The target is NapD from Halomonas, a chaperone of the family that assists the maturation of periplasmic nitrate reductase. The binder is a nanobody, and both chains are numbered sequentially rather than by an antibody scheme.

Target sequence: MSDQLLHIISFIVHARPEALKQTAEWITQHSIGEVMGEDAAGKLVVVAEHTDEQQLLALMDHVREQPGVIDAAFVYHEVVDALTADEPHVQEGEQ

Starting nanobody: EVQLVESGGGLVQAGGSLRLSCVASGIDIDGKWMAWYRQPPGNERDWVATISGEKTKYADSVKGRFTVSRDNAKNTLYLQMNSLEPEDTATYYCWDMLNNIWGQGTLVTVSS

A model of the two together, with the target as the first chain:
Amino acid sequence: MSDQLLHIISFIVHARPEALKQTAEWITQHSIGEVMGEDAAGKLVVVAEHTDEQQLLALMDHVREQPGVIDAAFVYHEVVDALTADEPHVQEGEQ
Amino acid sequence: EVQLVESGGGLVQAGGSLRLSCVASGIDIDGKWMAWYRQPPGNERDWVATISGEKTKYADSVKGRFTVSRDNAKNTLYLQMNSLEPEDTATYYCWDMLNNIWGQGTLVTVSS
């Protein structure tokens, strides 16, 4: 049995327009992230989940290192029971 | 410090199989985002497979032939390579995403 918590994050990636397709492909194919949306202004909405929060933070760092990526900005962080993922525990924006 | 050491490479005939190993030290690989890459002679390093938790992803060129897995008790990542083709000839590297650490590589040569 697993008592682990599942961390779910979303973040906005801002990339140069010519790098958008390559960046979205890297995120979806090579990494643990999913692209949930994009716009013509060069922004991608990315969601990722993992039981180890450090893996998610490192994902954002690797995205920032991709060619043509200007920034990756955190949006929200949700924590849920890994066995009952339909019962989220939202911890957004607290300091 | 984190170290990754690949092994299991060698010369194999087309259609053959090999299993590569990547032994990790300094990190517990259980659940972690790890990957295999390969560098064909004279070419750039290409992504092969990713594992994180129980989730796996494969490059189209190896899908159905290669399987990534891990043995947490041995702290070892594996790449099972079946139905090998000459185009699979490359130095294979394992990668630890969190620490951005690569192994030294193991050479696989597939002859026709």

The site on NapD comprises a helical stretch (W26, T28, Q29, H30), the loop after it (S31, I32), a strand (E49, H50) and another helix (Q55, A58, L59, H62). Every structure and every effect on binding described here comes from a computer model's assessment of the interface, not from measurement. Each trial mutates the parent, the best design so far.

## Trial 1: two glycines

What happens when the binder takes G31F in CDR1 and G53V in CDR2? The pair is predicted to be harmful. Neither the starting design nor this variant settles into a reliable position on NapD, so contacts cannot explain the difference.

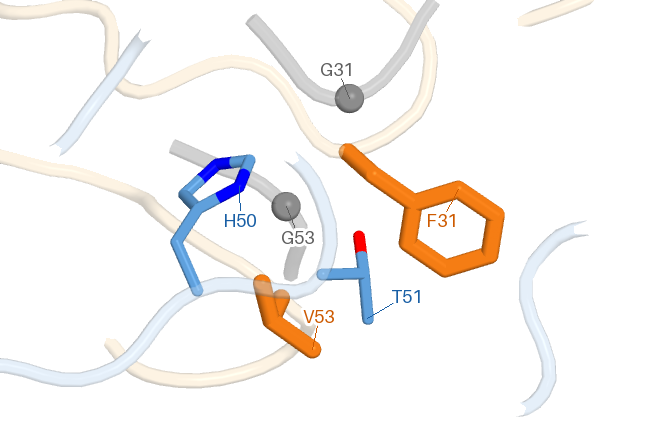
G31F and G53V near target H50 and T51, with old side chains in gray, new ones in orange and target residues in blue, as in all the close-ups. Dashes in these pictures mark polar contacts in a single prediction; only those that persist from model to model count as bonds in the text.

## Trial 2: position 32

Does removing a CDR1 lysine, with K32G, matter? The change is predicted to be harmless but no help. The binding position remains uncertain, and the starting design is still the parent.

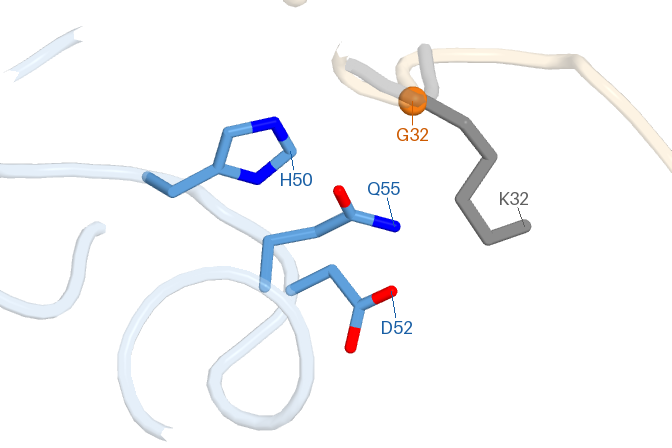
K32G with target H50, D52 and Q55.

## Trial 3: CDR1 and CDR3

What about K32D together with L98A in CDR3? These are predicted to be helpful, and both carry forward. A definite binding position emerges: binder D32 hydrogen-bonds to target Q55, despite the like charge of target D52 nearby, and the small A98 rests against Q55 too. The credit cannot be divided between them.

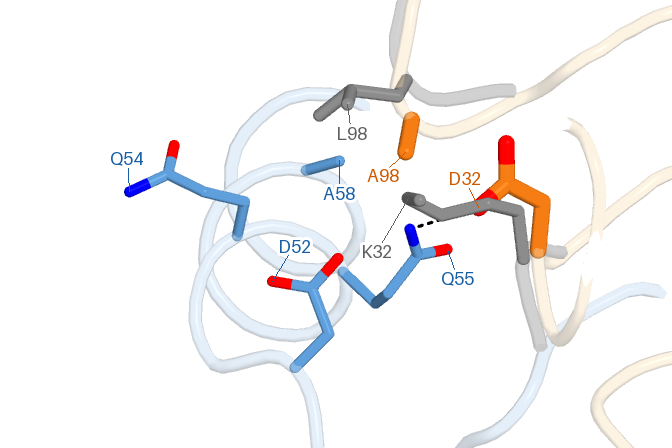
L98A and K32D with target D52, Q54, Q55 and A58.

## Trial 4: two rings

How does the parent take D32H with K57Y in CDR2? The combination is predicted to be very harmful, and the binding position becomes uncertain again. In the parent, D32 bonds to target Q55, while K57 donates hydrogen bonds to the target backbone at T28, S31 and G33. A lysine's charged tip suits a cluster of backbone oxygens in a way tyrosine probably cannot, though either mutation may be responsible.

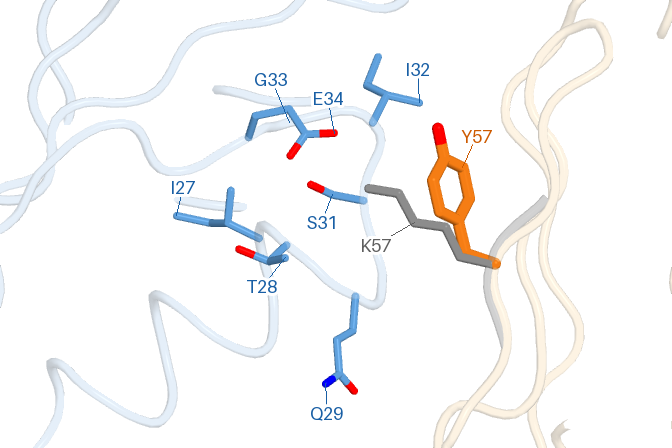
K57Y laid onto the parent's pose, with target I27, T28, Q29 and S31 to E34.

## Trial 5: glycine at 50

Can CDR2 spare a side chain, as in T50G? This mutation is predicted to be harmful. Binder T50 hydrogen-bonds to the backbone of target H30, and with glycine there the model no longer places the binder confidently.

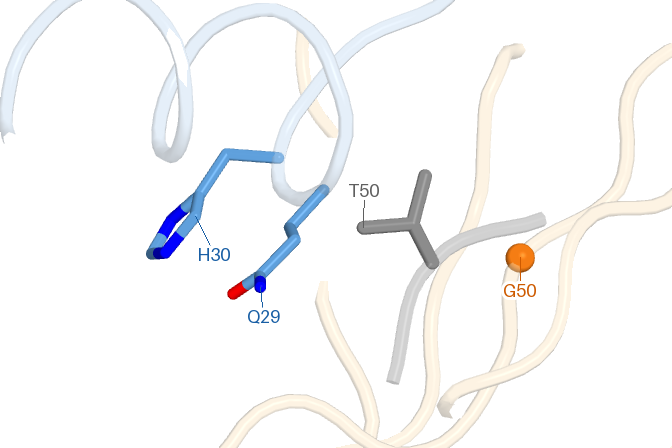
T50G with target Q29 and H30.

## Trial 6: valine at 50

Would T50V, which keeps threonine's shape, do? The prediction is that it is harmful. Valine lies against target H30 but has no hydroxyl for the backbone bond, and this limited contact apparently does not repay the loss.

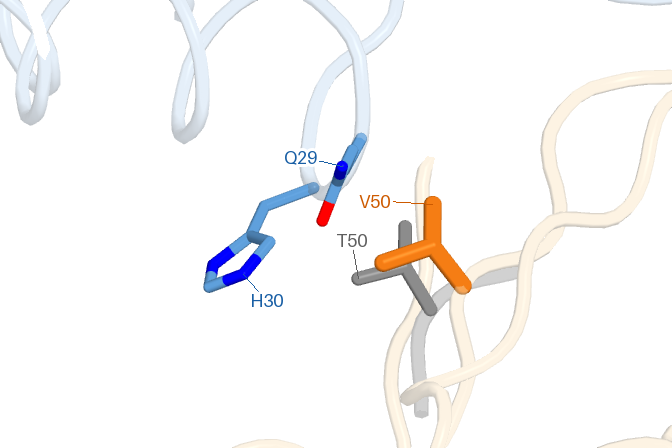
T50V with target Q29 and H30.

## Trial 7: proline in CDR3

What does A98P do? Proline here is predicted to be harmful. It touches target Q55 as alanine does, but its neighbor M97 gains contact with target Q55 and A58 while losing a backbone hydrogen bond to target H62. Binder W33 also leaves H62. The rigid ring may be reshaping the loop.

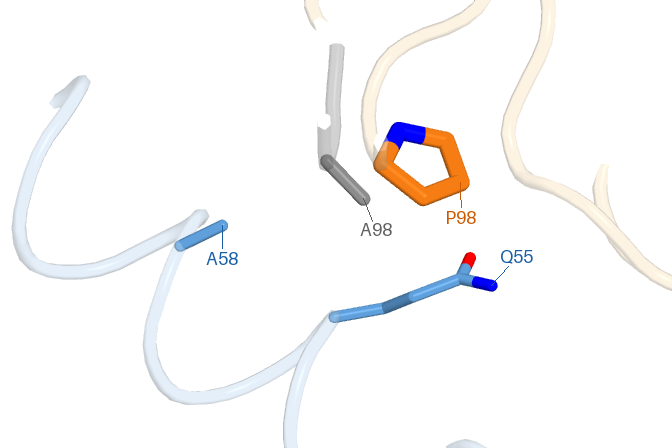
A98P with target Q55 and A58.

## Trial 8: tyrosine at 50

Is there room for T50Y? The larger residue is predicted to be helpful and joins the parent. In place of threonine's bond to target H30, tyrosine spreads over H30, S31 and I32 and bonds to the S31 backbone, which binder K57 releases. Binder K55 gains a salt bridge to target E34, and A98 reaches target Q54. The wider coverage plausibly explains the gain.

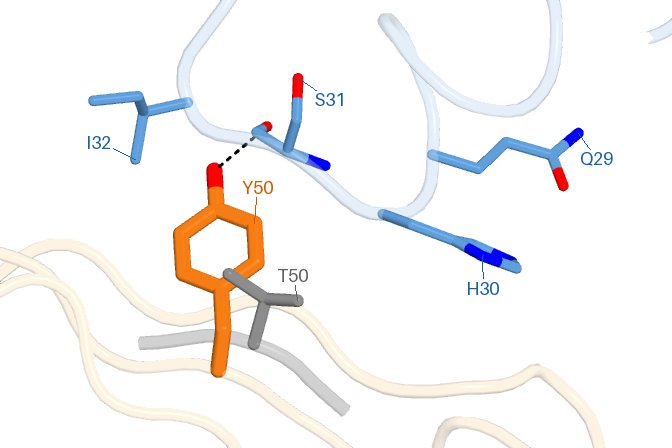
T50Y with target Q29, H30, S31 and I32.

## Trial 9: positions 31 and 50

How do G31P and Y50N fare together? They are predicted to be severely harmful. P31 keeps glycine's backbone bond to target H50 and adds packing there. N50 bonds to the target H30 backbone but gives up tyrosine's broad contact. Binder K57 regains target S31, yet the K55 salt bridge goes, as do the contacts of W33 with target H62 and A98 with target Q54. Lost packing is a plausible cause, although proline may contribute.

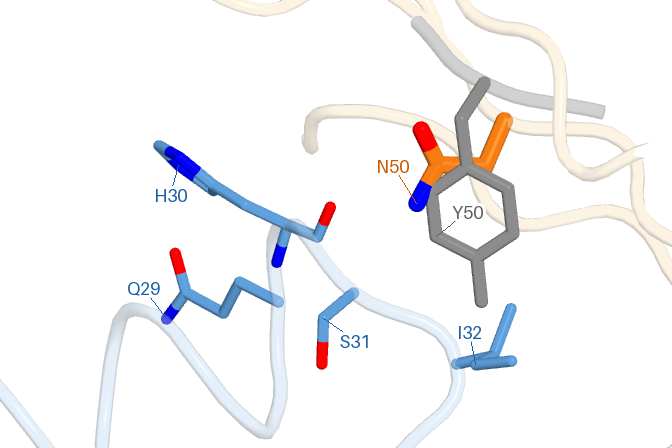
Y50N with target Q29, H30, S31 and I32.

## Trial 10: two changes in CDR3

What follows from W95Y with A98Q? The pair is predicted to be very harmful, leaving no dependable binding position. In the parent, W95 leans on target H62, and A98 sits against target Q54 and Q55. A smaller ring might cover H62 less well, or glutamine might crowd the helix.

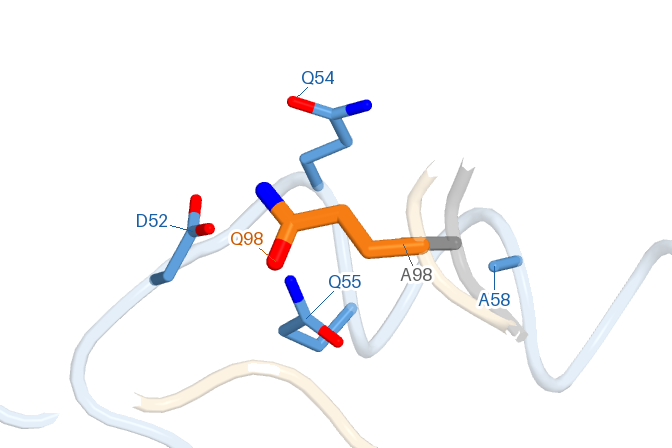
A98Q laid onto the parent's pose, with target D52, Q54, Q55 and A58.

## Trial 11: position 97

Is the conservative CDR3 swap M97L tolerated? It is predicted to be strongly harmful. Both residues lie against target H62 and bond to it through their backbone, so the contacts do not explain the result. Perhaps the flexible, unbranched methionine fits where a branched chain cannot.

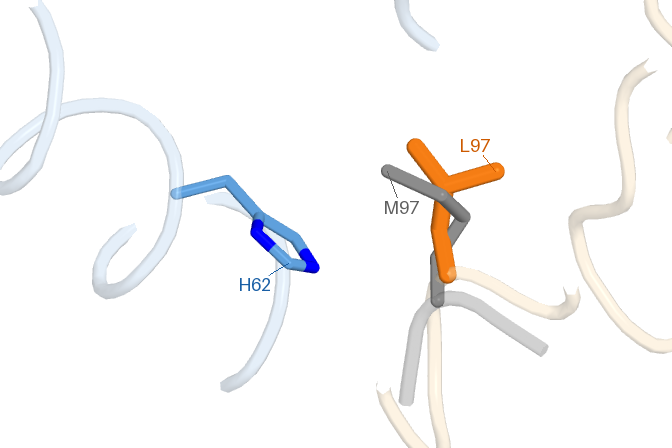
M97L with target H62.

## Trial 12: leucine at 50

What if the ring is exchanged for an aliphatic chain, with Y50L? This is predicted to be helpful, and L50 is kept. Leucine still covers target H30 and S31, though it drops tyrosine's I32 contact and hydrogen bond. Binder K57 recovers the S31 backbone, while A98 loses target Q54. The position seems to reward a side chain long enough to span H30 and S31, and leucine may do so without displacing K57.

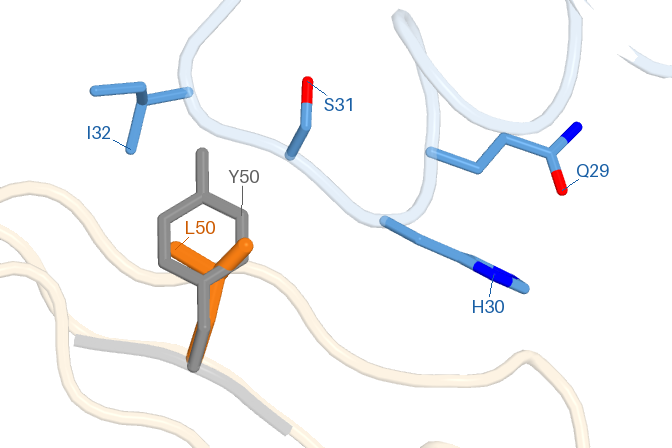
Y50L with target Q29, H30, S31 and I32.

## Trial 13: positions 53 and 97

How does M97L behave in this parent, alongside G53T? Together they are predicted to be harmful. Binder residue 53 only grazes target H50 either way, residue 97 keeps its contacts with target H62, and K55 gains a bond to the target I32 backbone. None of this accounts for the decline, though trial 11 makes L97 a suspect.

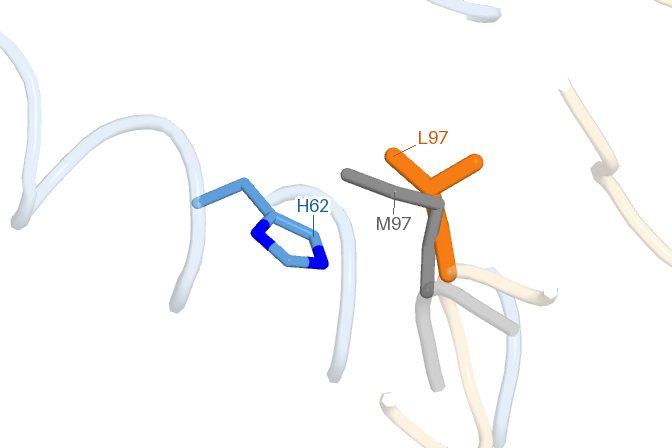
M97L with target H62.

## Trial 14: histidine at 31

Does G31H change anything? The predicted effect is neutral, so the parent keeps glycine. Both residues bond to target H50 through their backbone, and the added ring finds no new partner.

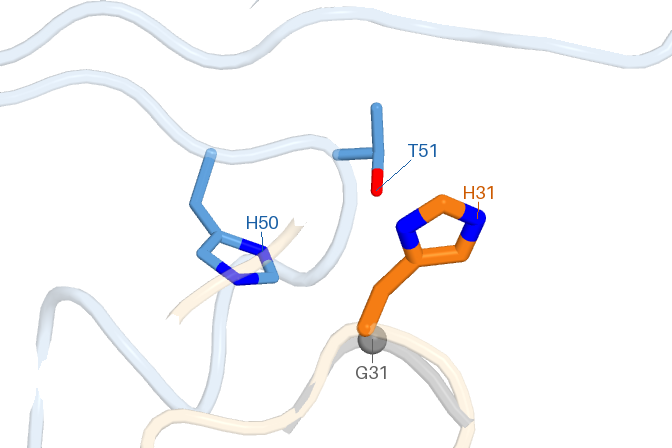
G31H with target H50 and T51.

## Trial 15: two changes in CDR2

What comes of S52G with K57F? The prediction is that they are very harmful, and the binder's placement becomes unreliable. In the parent, S52 hydrogen-bonds to target H50, and K57 to the target backbone at T28 and S31. Neither new side chain can make such bonds.

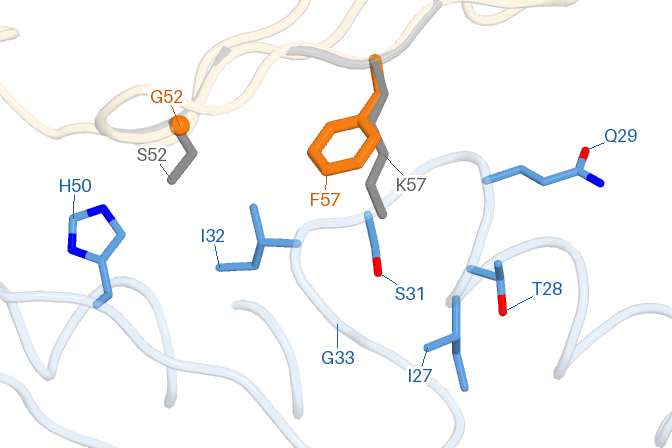
K57F and S52G laid onto the parent's pose, with target I27, T28, Q29, S31, I32, G33 and H50.

## Trial 16: positions 57 and 95

And K57S paired with W95Y? These are predicted to be severely harmful, again without a settled binding position. Serine is probably too short to reach the target backbone as K57 does, and tyrosine offers target H62 less surface than W95. Neither position is tested alone, so the blame cannot be assigned.

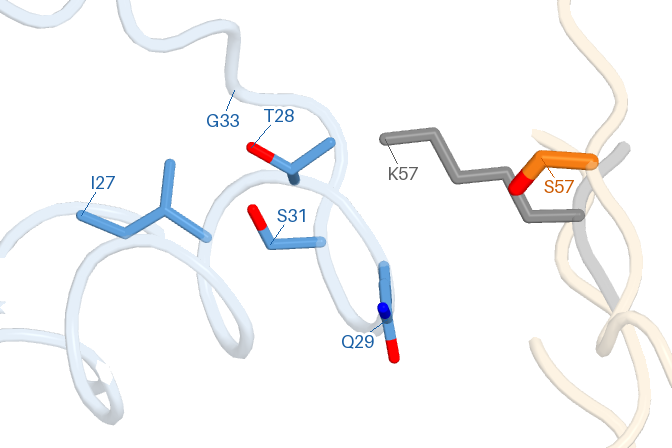
K57S with target I27, T28, Q29, S31 and G33.

## Trial 17: positions 31 and 32

What do G31I and D32E bring to CDR1? They are predicted to be strongly harmful. I31 keeps the backbone bond to target H50 and presses against target H50 and D52. E32 keeps the bond to target Q55 and the like charge near D52, but loses its packing against Q55. Binder K55 gains a bond to the target I32 backbone, while W33 loses target W26 and A98 loses Q55. The extra bulk may push the binder out of its seat.

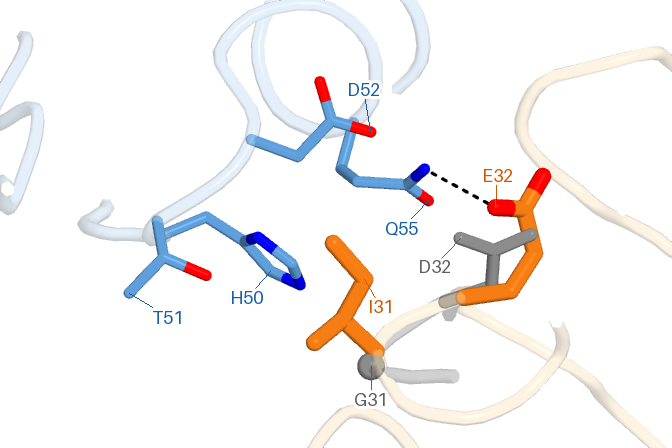
G31I and D32E with target H50, T51, D52 and Q55.

## Trial 18: positions 32 and 33

What about D32N with W33I, also in CDR1? This pair is predicted to be helpful, and both enter the parent. N32 keeps the bond and packing with target Q55 without setting a negative charge beside target D52. I33 retains a backbone bond to Q55, but exchanges tryptophan's contacts with target W26, S31, I32, L59 and H62 for H50 and Q55.

Elsewhere, binder Y37 gains a bond to target H30, and binder S52 and K55 settle against target I32. S52 gives up its bond to target H50, and A98 leaves Q55. Relief of repulsion, a better fit or both could explain the gain.

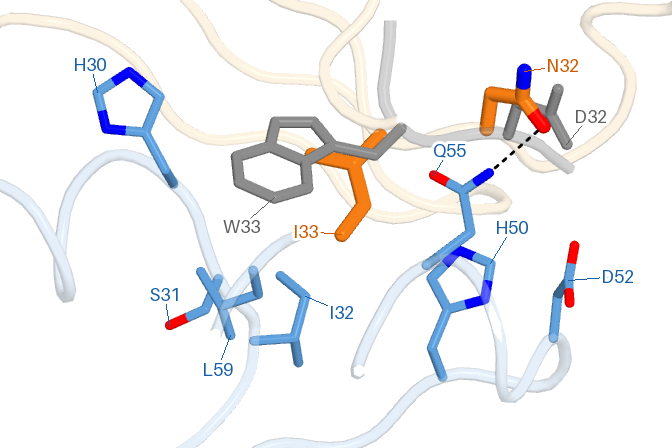
W33I and D32N with target H30, S31, I32, H50, D52, Q55 and L59.

## Trial 19: position 52

Can this parent accept S52G on its own? The mutation is predicted to be very harmful. Binder S52 nestles against target I32, and without it the binding position is uncertain. Glycine removes that contact and may also loosen CDR2.

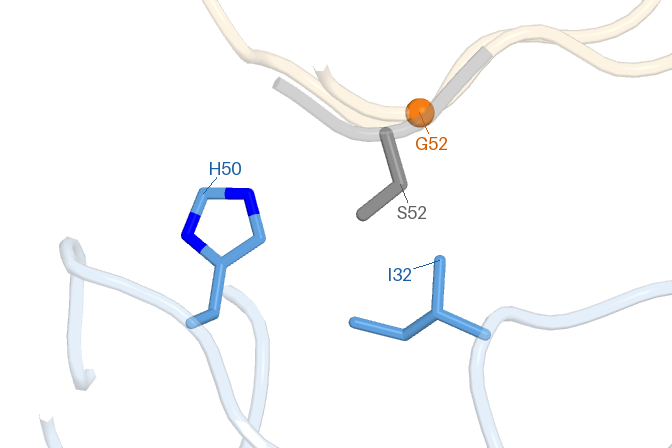
S52G with target I32 and H50.

## The resulting design

The best design is that of trial 18, which differs from the start by K32N, W33I, T50L and L98A. It is predicted to bind far better than the start, with a confidently modelled interface.

Final nanobody: EVQLVESGGGLVQAGGSLRLSCVASGIDIDGNIMAWYRQPPGNERDWVALISGEKTKYADSVKGRFTVSRDNAKNTLYLQMNSLEPEDTATYYCWDMANNIWGQGTLVTVSS

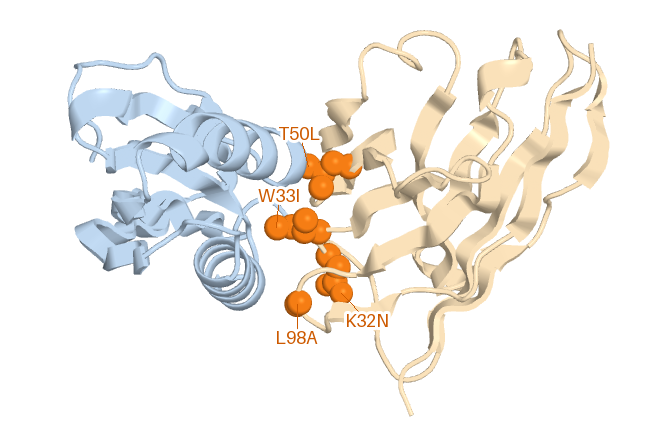
The whole final complex, with the target in pale blue, the binder in pale orange and side chains that differ from the start as orange spheres.

## What NapD asks of a binder

Around target H30, S31 and I32, the predictions favor a fairly long hydrophobic side chain at binder position 50, with leucine ahead of tyrosine, and serine rather than glycine at 52. Binder K57 bonds to the target backbone nearby, and K55 forms a salt bridge with target E49. Framework Y37 bonds to H30, and W47 covers target Q29 and H30.

At target H62 and its surroundings, the predictions favor keeping binder W95 and M97, with N100 alongside. Near target H50 and Q55, they favor an uncharged hydrogen-bonding residue at binder 32 combined with isoleucine at 33. Binder 31 bonds through its backbone, and glycine is enough there.

The predictions disfavor glycine or valine at binder 50, leucine at 97 and proline at 98. Every variant that replaces K57 or W95 also fares much worse, although always with a second mutation present.